A nanobody against the netrin receptor UNC5B-like

The chemical problem at this site was to cover greasy side chains while also satisfying the exposed backbone and charged groups around them. The target was the netrin receptor UNC5B-like isoform X1 from Neoptera, possibly a single domain of it, and the binder was a 126-residue nanobody. All structures and changes in binding were computed, and none was confirmed by measurement.

Target sequence: MTLYLKKTFTSVPYSVSVETDRNVELRCLPPEGVPPPRVYWLRNNVPIEPDNNMIVSSEGNLLIGQARLQDTANYTCVAENVAAKRLSDPALLTVYGKFSFASITLLRYACMPRG

Starting nanobody: QVQLVESGGGLVQPGGSLRLSCAASGSTSSLSKRGWYRQAPGKQRELVAHIFINGFIKYADSVKGRFTISRDNAKNTVYLQMNSLKPEDTAVYYCNEEQLKRDPRGGGLTKEYESWGQGTQVTVSS

A model of the two together, with the target as the first chain:
């Protein structure tokens, strides 16, 4: 049995904007590996503490029950097994208040990554 | 283990409504996912909707805006309110529950086991 973890994620999270109180799913399908990798998430490069509002699904997705303004952050998916540890590029989650269309537009552009 | 009992299926005209119920015995697990799947004749079973304990809800695209999943924790019961029903919604609807446990190394949830109900028929026709 050869142990490995491929470098390329099957699916990575992408940046999204959502209203407060909405459900949020940040998708992550880890690279192929033996043994199968486990998935966890970083919020601004710090491991997310388990809580009642944030759950990492069995597939590896980050599920937020009710989005809050303070959840606005960069999220990184980590896939790890005994052979290796792989990180996705960060994805920006932007959470905005209701009836704040102009704020949504400015926030998306201001937080866009720059080369 | 959890035992699931569905009810509320039946025959309804297009545009009508039905409310399915899924009562569970015994479990008060804080780490569970319960939902509804359906299977039409000659087709594979497909997700309709599920709800996690944190209130995260996912719907199939085909039912968004028409179906609503909800949970009554006191009764350990999950409901599926189906409005604006169409003939293509005709299927056997199954309740499913996944019992999950937290990965001790801080990863995601791991399925410990799952339970299925016996199904309830929903038929939408004139």
């Amino acid at each position: 049995m050869t142990l490995y973890l491929k470098k390329t994620f099957t699916s990575v999270p992408y940046s999204v904007s959502v209203e407060t109180d909405r459900n949020v799913e940040l998708r992550c399908l880890p690279p192929e590996g033996v043994p199968p990798p486990r998935v966890y998430w970083l919020r601004n490069n710090v491991p997310i503490e388990p809580d009642n509002n944030m759950i990492v699904s069995s597939e590896g997705n980050l599920l937020i029950g009710q989005a809050r303004l303070q959840d606005t952050a960069n999220y990184t998916c980590v896939a790890e097994n005994v052979a290796a540890k792989r990180l996705s590029d960060p994805a920006l989650l932007t959470v905005y208040g209701k009836f704040s269309f102009a704020s949504i537009t400015l926030l998306r552009y201001a937080c866009m990554p720059r080369g | 283990q959890v035992q699931l009992v569905e009810s509320g299926g039946g025959l309804v005209q297009p545009g009508g409504s039905l409310r399915l119920s899924c009562a569970a015995s015994g479990s008060t697990s804080s780490l569970s996912k319960r939902g509804w799947y359906r299977q039409a004749p000659g087709k594979q079973r497909e997700l309709v909707a599920h709800i996690f304990i944190n209130g995260f809800i996912k719907y199939a695209d085909s039912v968004k805006g028409r179906f609503t999943i909800s949970r009554d924790n006191a009764k350990n019961t999950v409901y599926l309110q189906m409005n604006s029903l169409k003939p293509e919604d005709t299927a056997v609807y199954y309740c499913n529950e996944e019992q999950l446990k937290r990965d001790p190394r801080g990863g995601g949830l791991t399925k410990e086991y799952e339970s299925w109900g016996q199904g309830t028929q929903v038929t939408v026709s004139s």

Numbering runs sequentially along each chain rather than by an antibody scheme. At the start, the binder's CDR2 loop lay against target residues N23 to E25, N53, I55 and L63, while its CDR3 reached target R38, V39, P50 and the stretch from I55 to S58. Every swap was made in the binder and compared with the baseline, the best design up to that point.

Binding-wise, the F56Y variant was predicted to be impaired. In CDR2, the phenylalanine had rested against target N23, V24, E25 and L63, and tyrosine kept all but V24. The added hydroxyl found no hydrogen bond and may have nudged the ring out of place.

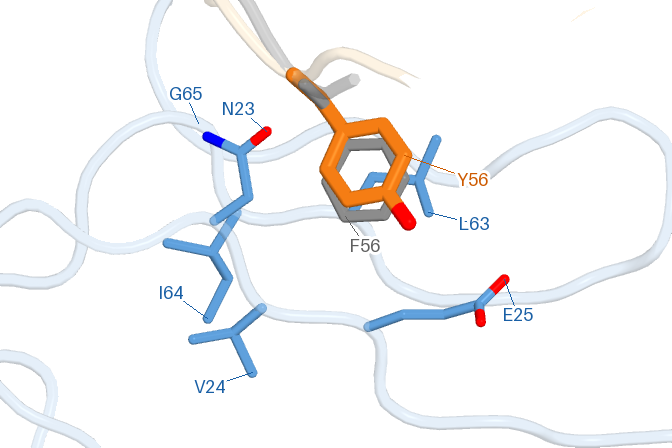
F56Y beside target N23, V24, E25 and L63, with the old side chain gray, the new one orange and target residues blue. Dashes in these pictures mark polar contacts in a single prediction; the discussion ignores those that don't recur across predictions.

The G108A variant was modelled to engage the target more strongly than the baseline did. This CDR3 position kept its backbone hydrogen bond with target V39 and now also touched target S58. Binder F52 reached target I55 and binder R102 bonded to the backbone of target D51, although binder R105 and L109 lost backbone bonds to target R38 and S58. The gain may have come from this wider resettling. G108A was carried forward.

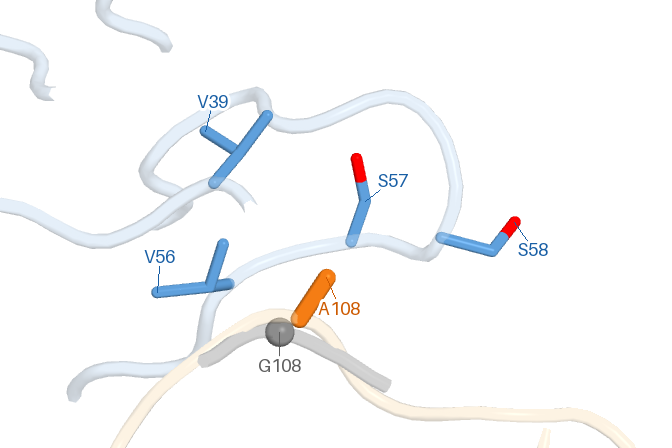
G108A with target V39 and V56 to S58.

Predicted affinity after L109V improved. The shorter CDR3 side chain leaned on target S57 instead of I55, and its backbone stayed paired with target V56. Binder L31, in CDR1, took up contact with target I55, and binder R102 bonded to the backbone of target M54. Valine favors an extended backbone, which may suit pairing with a strand. L109V joined the baseline.

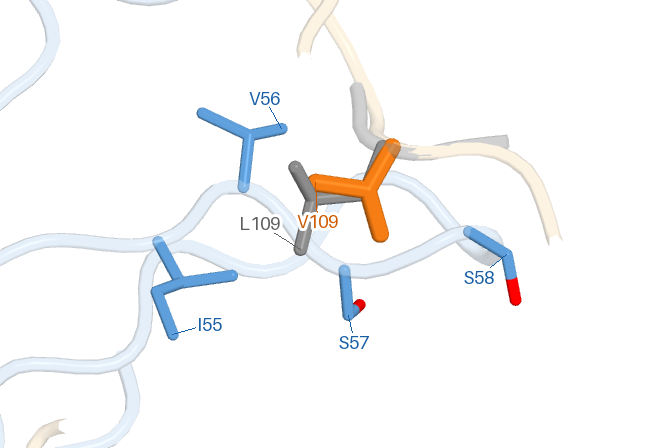
L109V with target I55 to S58.

In binding terms, F52L was computed to leave things about unchanged, so the baseline stood. Leucine at this CDR2 position kept the contact with target I55 but gave up L63, suggesting that an aromatic ring was not essential here.

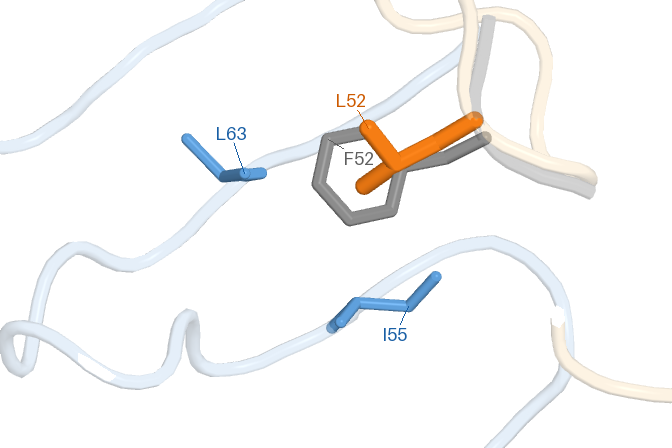
F52L with target I55 and L63.

The G55D+G106D variant was predicted to engage the target far less strongly than the baseline did. In CDR2, binder position 55 lost its backbone hydrogen bond to target N23. In CDR3, the new D106 formed a salt bridge with target R38 and lay against Y40, but binder R102 lost its bonds to the target backbone. The new salt bridge evidently did not cover the losses, though neither swap could be blamed individually.

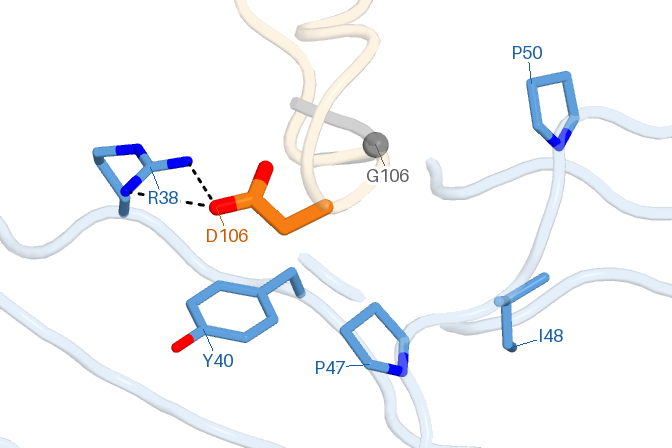
G106D with target R38, Y40 and P50.

Modelled affinity after G106P fell sharply. Glycine had only grazed target Y40 and V56, whereas the proline's backbone bonded to target R38. Farther away, binder L31 left target I55 and binder G55 lost its bond to target N23. Proline's rigid ring probably reshaped CDR3 enough to disturb the other loops.

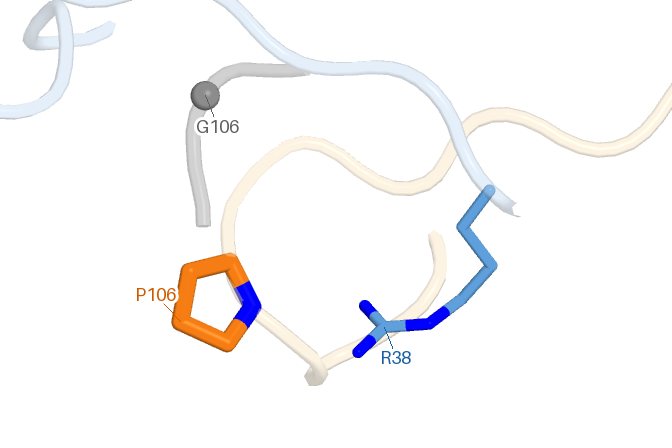
G106P near target R38, with the old binder laid onto the new pose.

Binding-wise, G107V was predicted to be a setback. Valine settled against target Y40 and V56, which glycine had merely brushed, but neighboring binder A108 lost both its backbone bond with target V39 and its contact with S58. The added bulk seems to have displaced the loop.

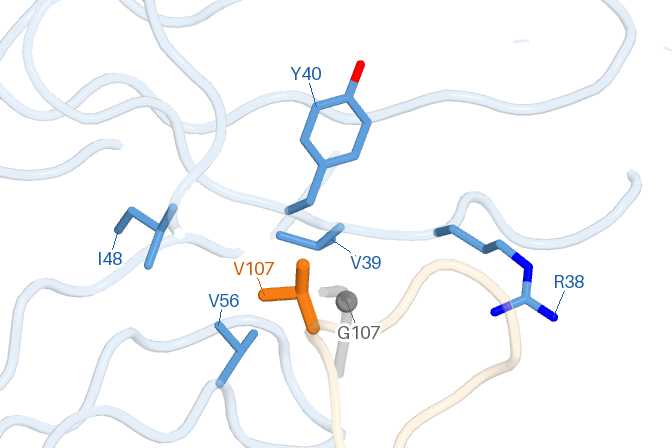
G107V with target R38 to Y40 and V56.

The D103F variant was computed to hold the target far more weakly than the baseline did. This CDR3 aspartate had formed a salt bridge with target R38, while phenylalanine found no lasting partner. Binder R105 also slipped off that arginine. The negative charge may have helped an arginine-bearing loop sit beside a positive target residue.

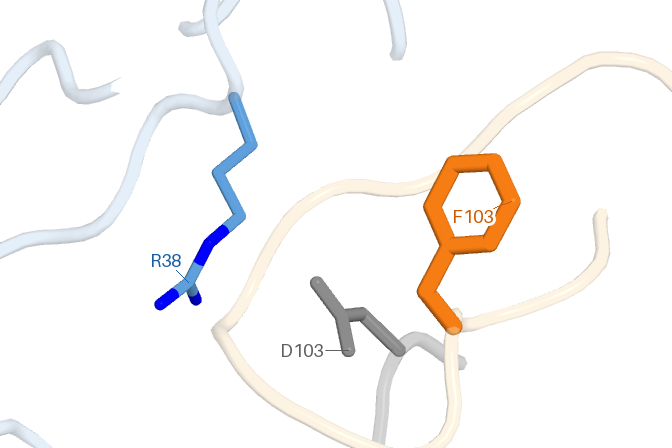
D103F with target R38.

Predicted affinity after F52M dropped steeply. The binder adopted a different pose, with methionine against target N23 instead of I55 and L63. Since leucine had been tolerated, losing the ring was not a sufficient explanation; the flexible, unbranched chain may have seated the loop poorly.

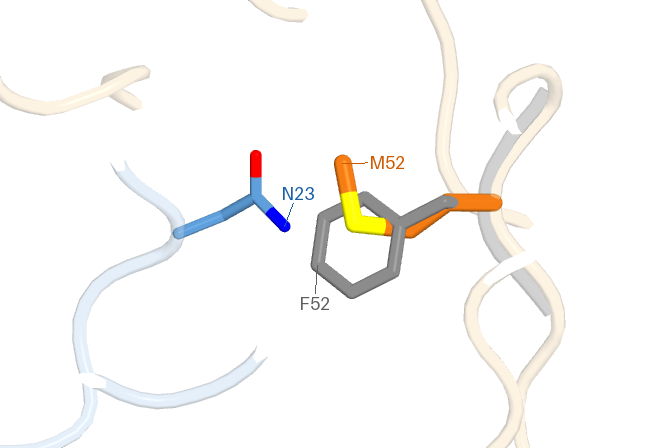
F52M near target N23, with the old binder laid onto the new pose.

As for binding, the I53N+I57S variant was predicted to be improved. Both CDR2 positions kept their roles: binder 53 hardly touched the target, and binder 57 still bonded through its backbone to target N23. Nearby, binder K58 gained a salt bridge with target E25, though it also came close to the like-charged R27. Replacing two little-used greasy side chains with polar ones may have let the loop settle, but their separate shares were unknown. Both swaps were carried forward.

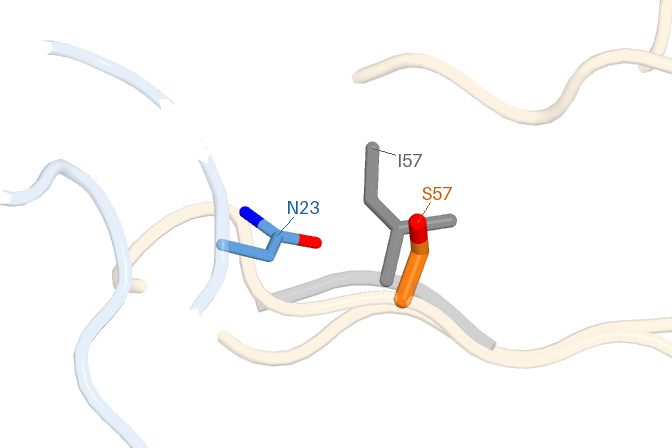
I57S with target N23.

The G55I variant was modelled to engage the target far less strongly than the baseline did. Isoleucine kept the backbone bond to target N23 and pressed against target N53, I55 and G65, but the pose shifted. Binder N54 lost its hold on target N53, and binder L31 lost target I55. There was probably too little room for this side chain.

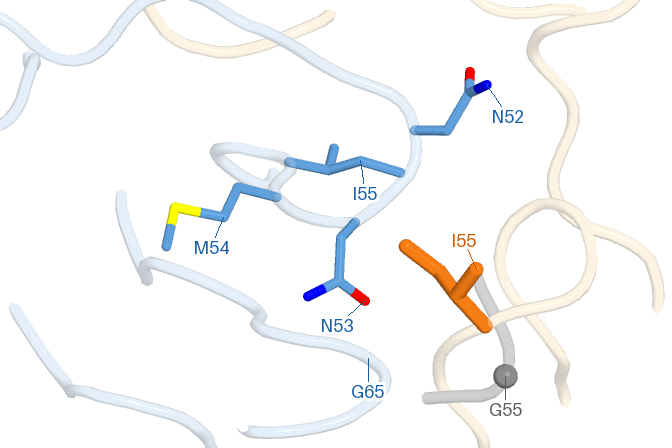
G55I with target N53, I55 and G65.

Computed affinity after A108Q was about unchanged, and alanine stayed. Alanine had rested on target S58, while glutamine also touched V39 and V56 and hydrogen-bonded to the backbone of target V39, S57 and S58. The cost of desolvating and ordering a long polar chain may have offset these bonds.

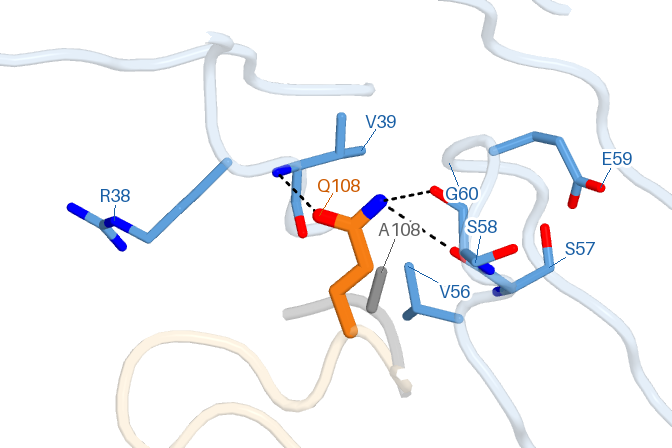
A108Q with target V39 and V56 to S58.

Binding-wise, the reversion A108G was also predicted to be about neutral, leaving the baseline as it was. Glycine gave up the packing against target S58 and only skimmed the surface. The contacts did not explain why alanine had helped earlier but was dispensable now; the intervening swaps may have reduced its importance.

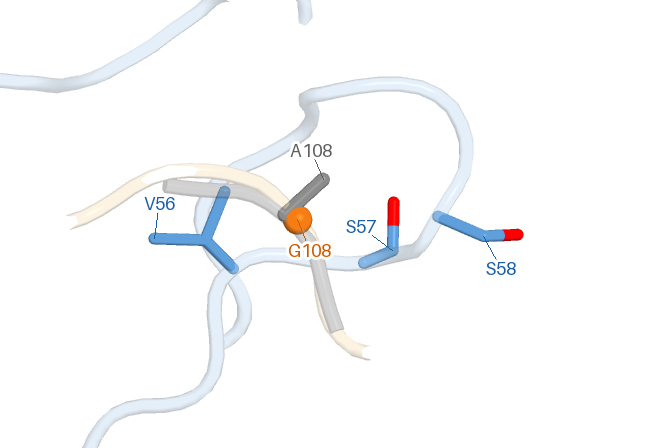
A108G with target V56 to S58.

The F56L variant was predicted to engage the target less strongly than the baseline did. Leucine still reached target N23 and L63 but not V24 or E25, suggesting that it could not cover the patch as a flat ring did. The salt bridge between binder D103 and target R38, which came and went among the models, reappeared without making up the loss.

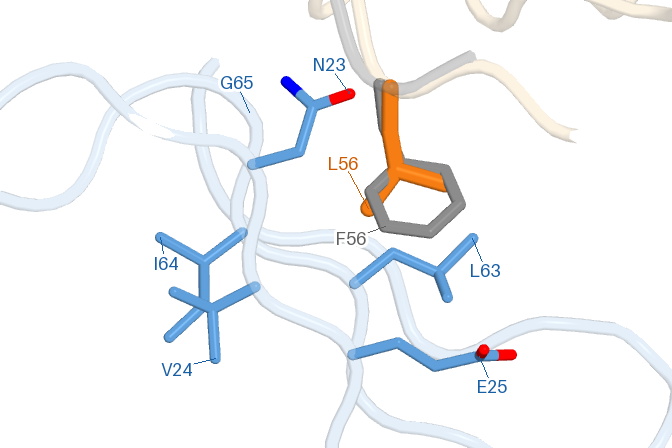
F56L with target N23 to E25 and L63.

Modelled affinity after N53F+F56A was greatly reduced. The binder's new F53 lay against target I55, but A56 retained only target L63. Binder K58 lost its salt bridge with target E25, and binder L31 left target I55. Removing the ring at 56 was a plausible cause, although the other swap may have contributed.

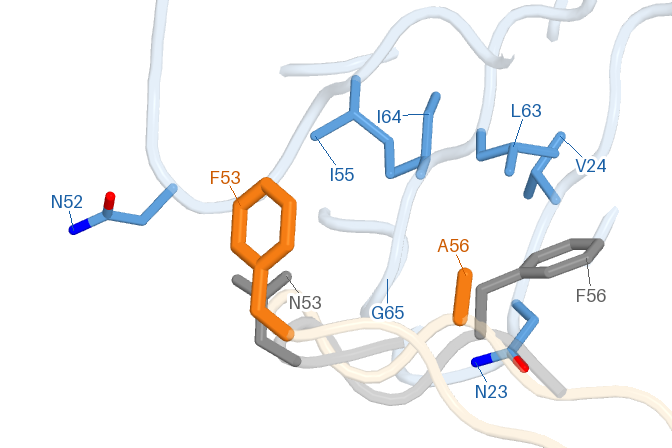
N53F+F56A with target N23, V24, I55 and L63.

For binding, the N53T variant was computed to be about the same, and asparagine was retained. Like asparagine, threonine made only glancing contact with target I55, so either small polar residue seemed adequate at this peripheral position.

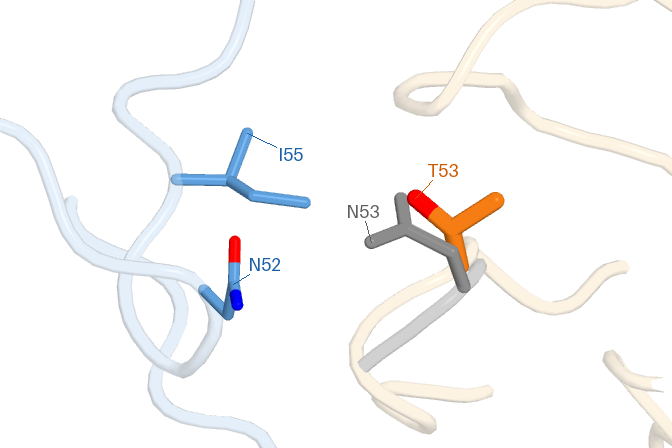
N53T with target N52 and I55.

The F56V+G107N variant was predicted to hold the target far more weakly than the baseline did. Valine lost target V24 and E25, and neighboring binder S57 lost its backbone bond to target N23. Asparagine at 107, like glycine, scarcely met the target. The clearest losses were in CDR2, but the two effects could not be separated.

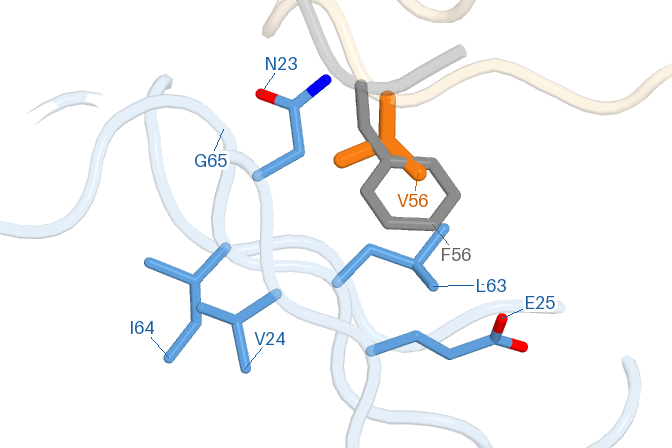
F56V with target N23 to E25 and L63.

Predicted affinity after N54T+K58L was reduced. Binder N54 had hydrogen-bonded to the backbone of target N53 and L63; threonine still touched target N53 and I55 but lost those bonds and the contact with G65. Leucine at 58 escaped the repulsion from target R27 but forfeited the salt bridge with E25. Either polar loss could have accounted for the decline.

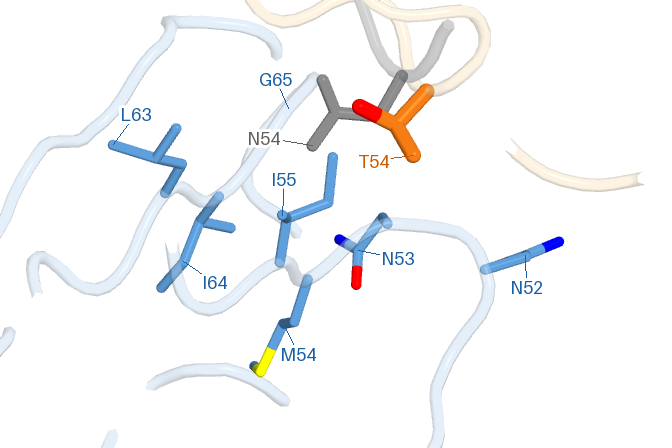
N54T with target N53, I55, L63 and G65.

The best design overall carried I53N+I57S+G108A+L109V. It was predicted to bind far better than the starting nanobody, with a confidently modelled interface.

Final nanobody: QVQLVESGGGLVQPGGSLRLSCAASGSTSSLSKRGWYRQAPGKQRELVAHIFNNGFSKYADSVKGRFTISRDNAKNTVYLQMNSLKPEDTAVYYCNEEQLKRDPRGGAVTKEYESWGQGTQVTVSS

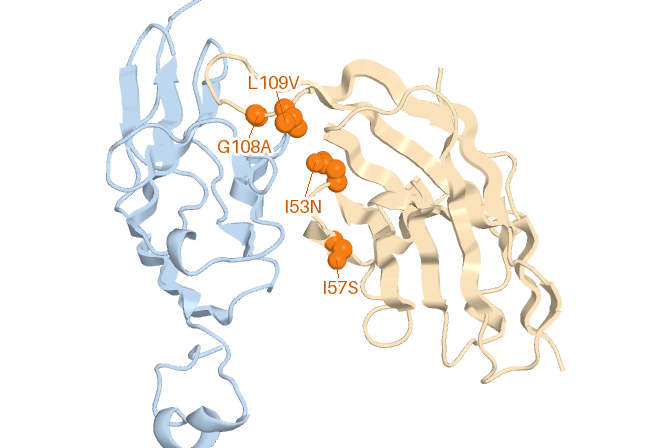
The final complex, with the target pale blue, the binder pale orange and side chains that differ from the start as orange spheres.

Taken together, the predictions favored a CDR2 with phenylalanine at 56, spread over target N23, V24, E25 and L63, and phenylalanine or leucine at 52, against target I55. They supported keeping glycine at 55 and the backbone bonds from 55 and 57 to target N23. Polar residues at 53 and 57 were favored as a pair, as was retaining N54 for the target backbone and K58 for target E25.

In CDR3, the predictions favored valine at 109, with its backbone paired to target V56, aspartate at 103 near target R38, and glycines at 106 and 107. Binder R102 bonded to the backbone of target D51 and M54 in the best design, though it was never swapped itself. Position 108 accepted alanine, glycine or glutamine in the later baseline. The changes to avoid were tyrosine or smaller side chains at 56, methionine at 52, loss of the acid at 103, and bulk or rigidity at glycines 55, 106 and 107, where new local contacts tended to come at the expense of existing ones.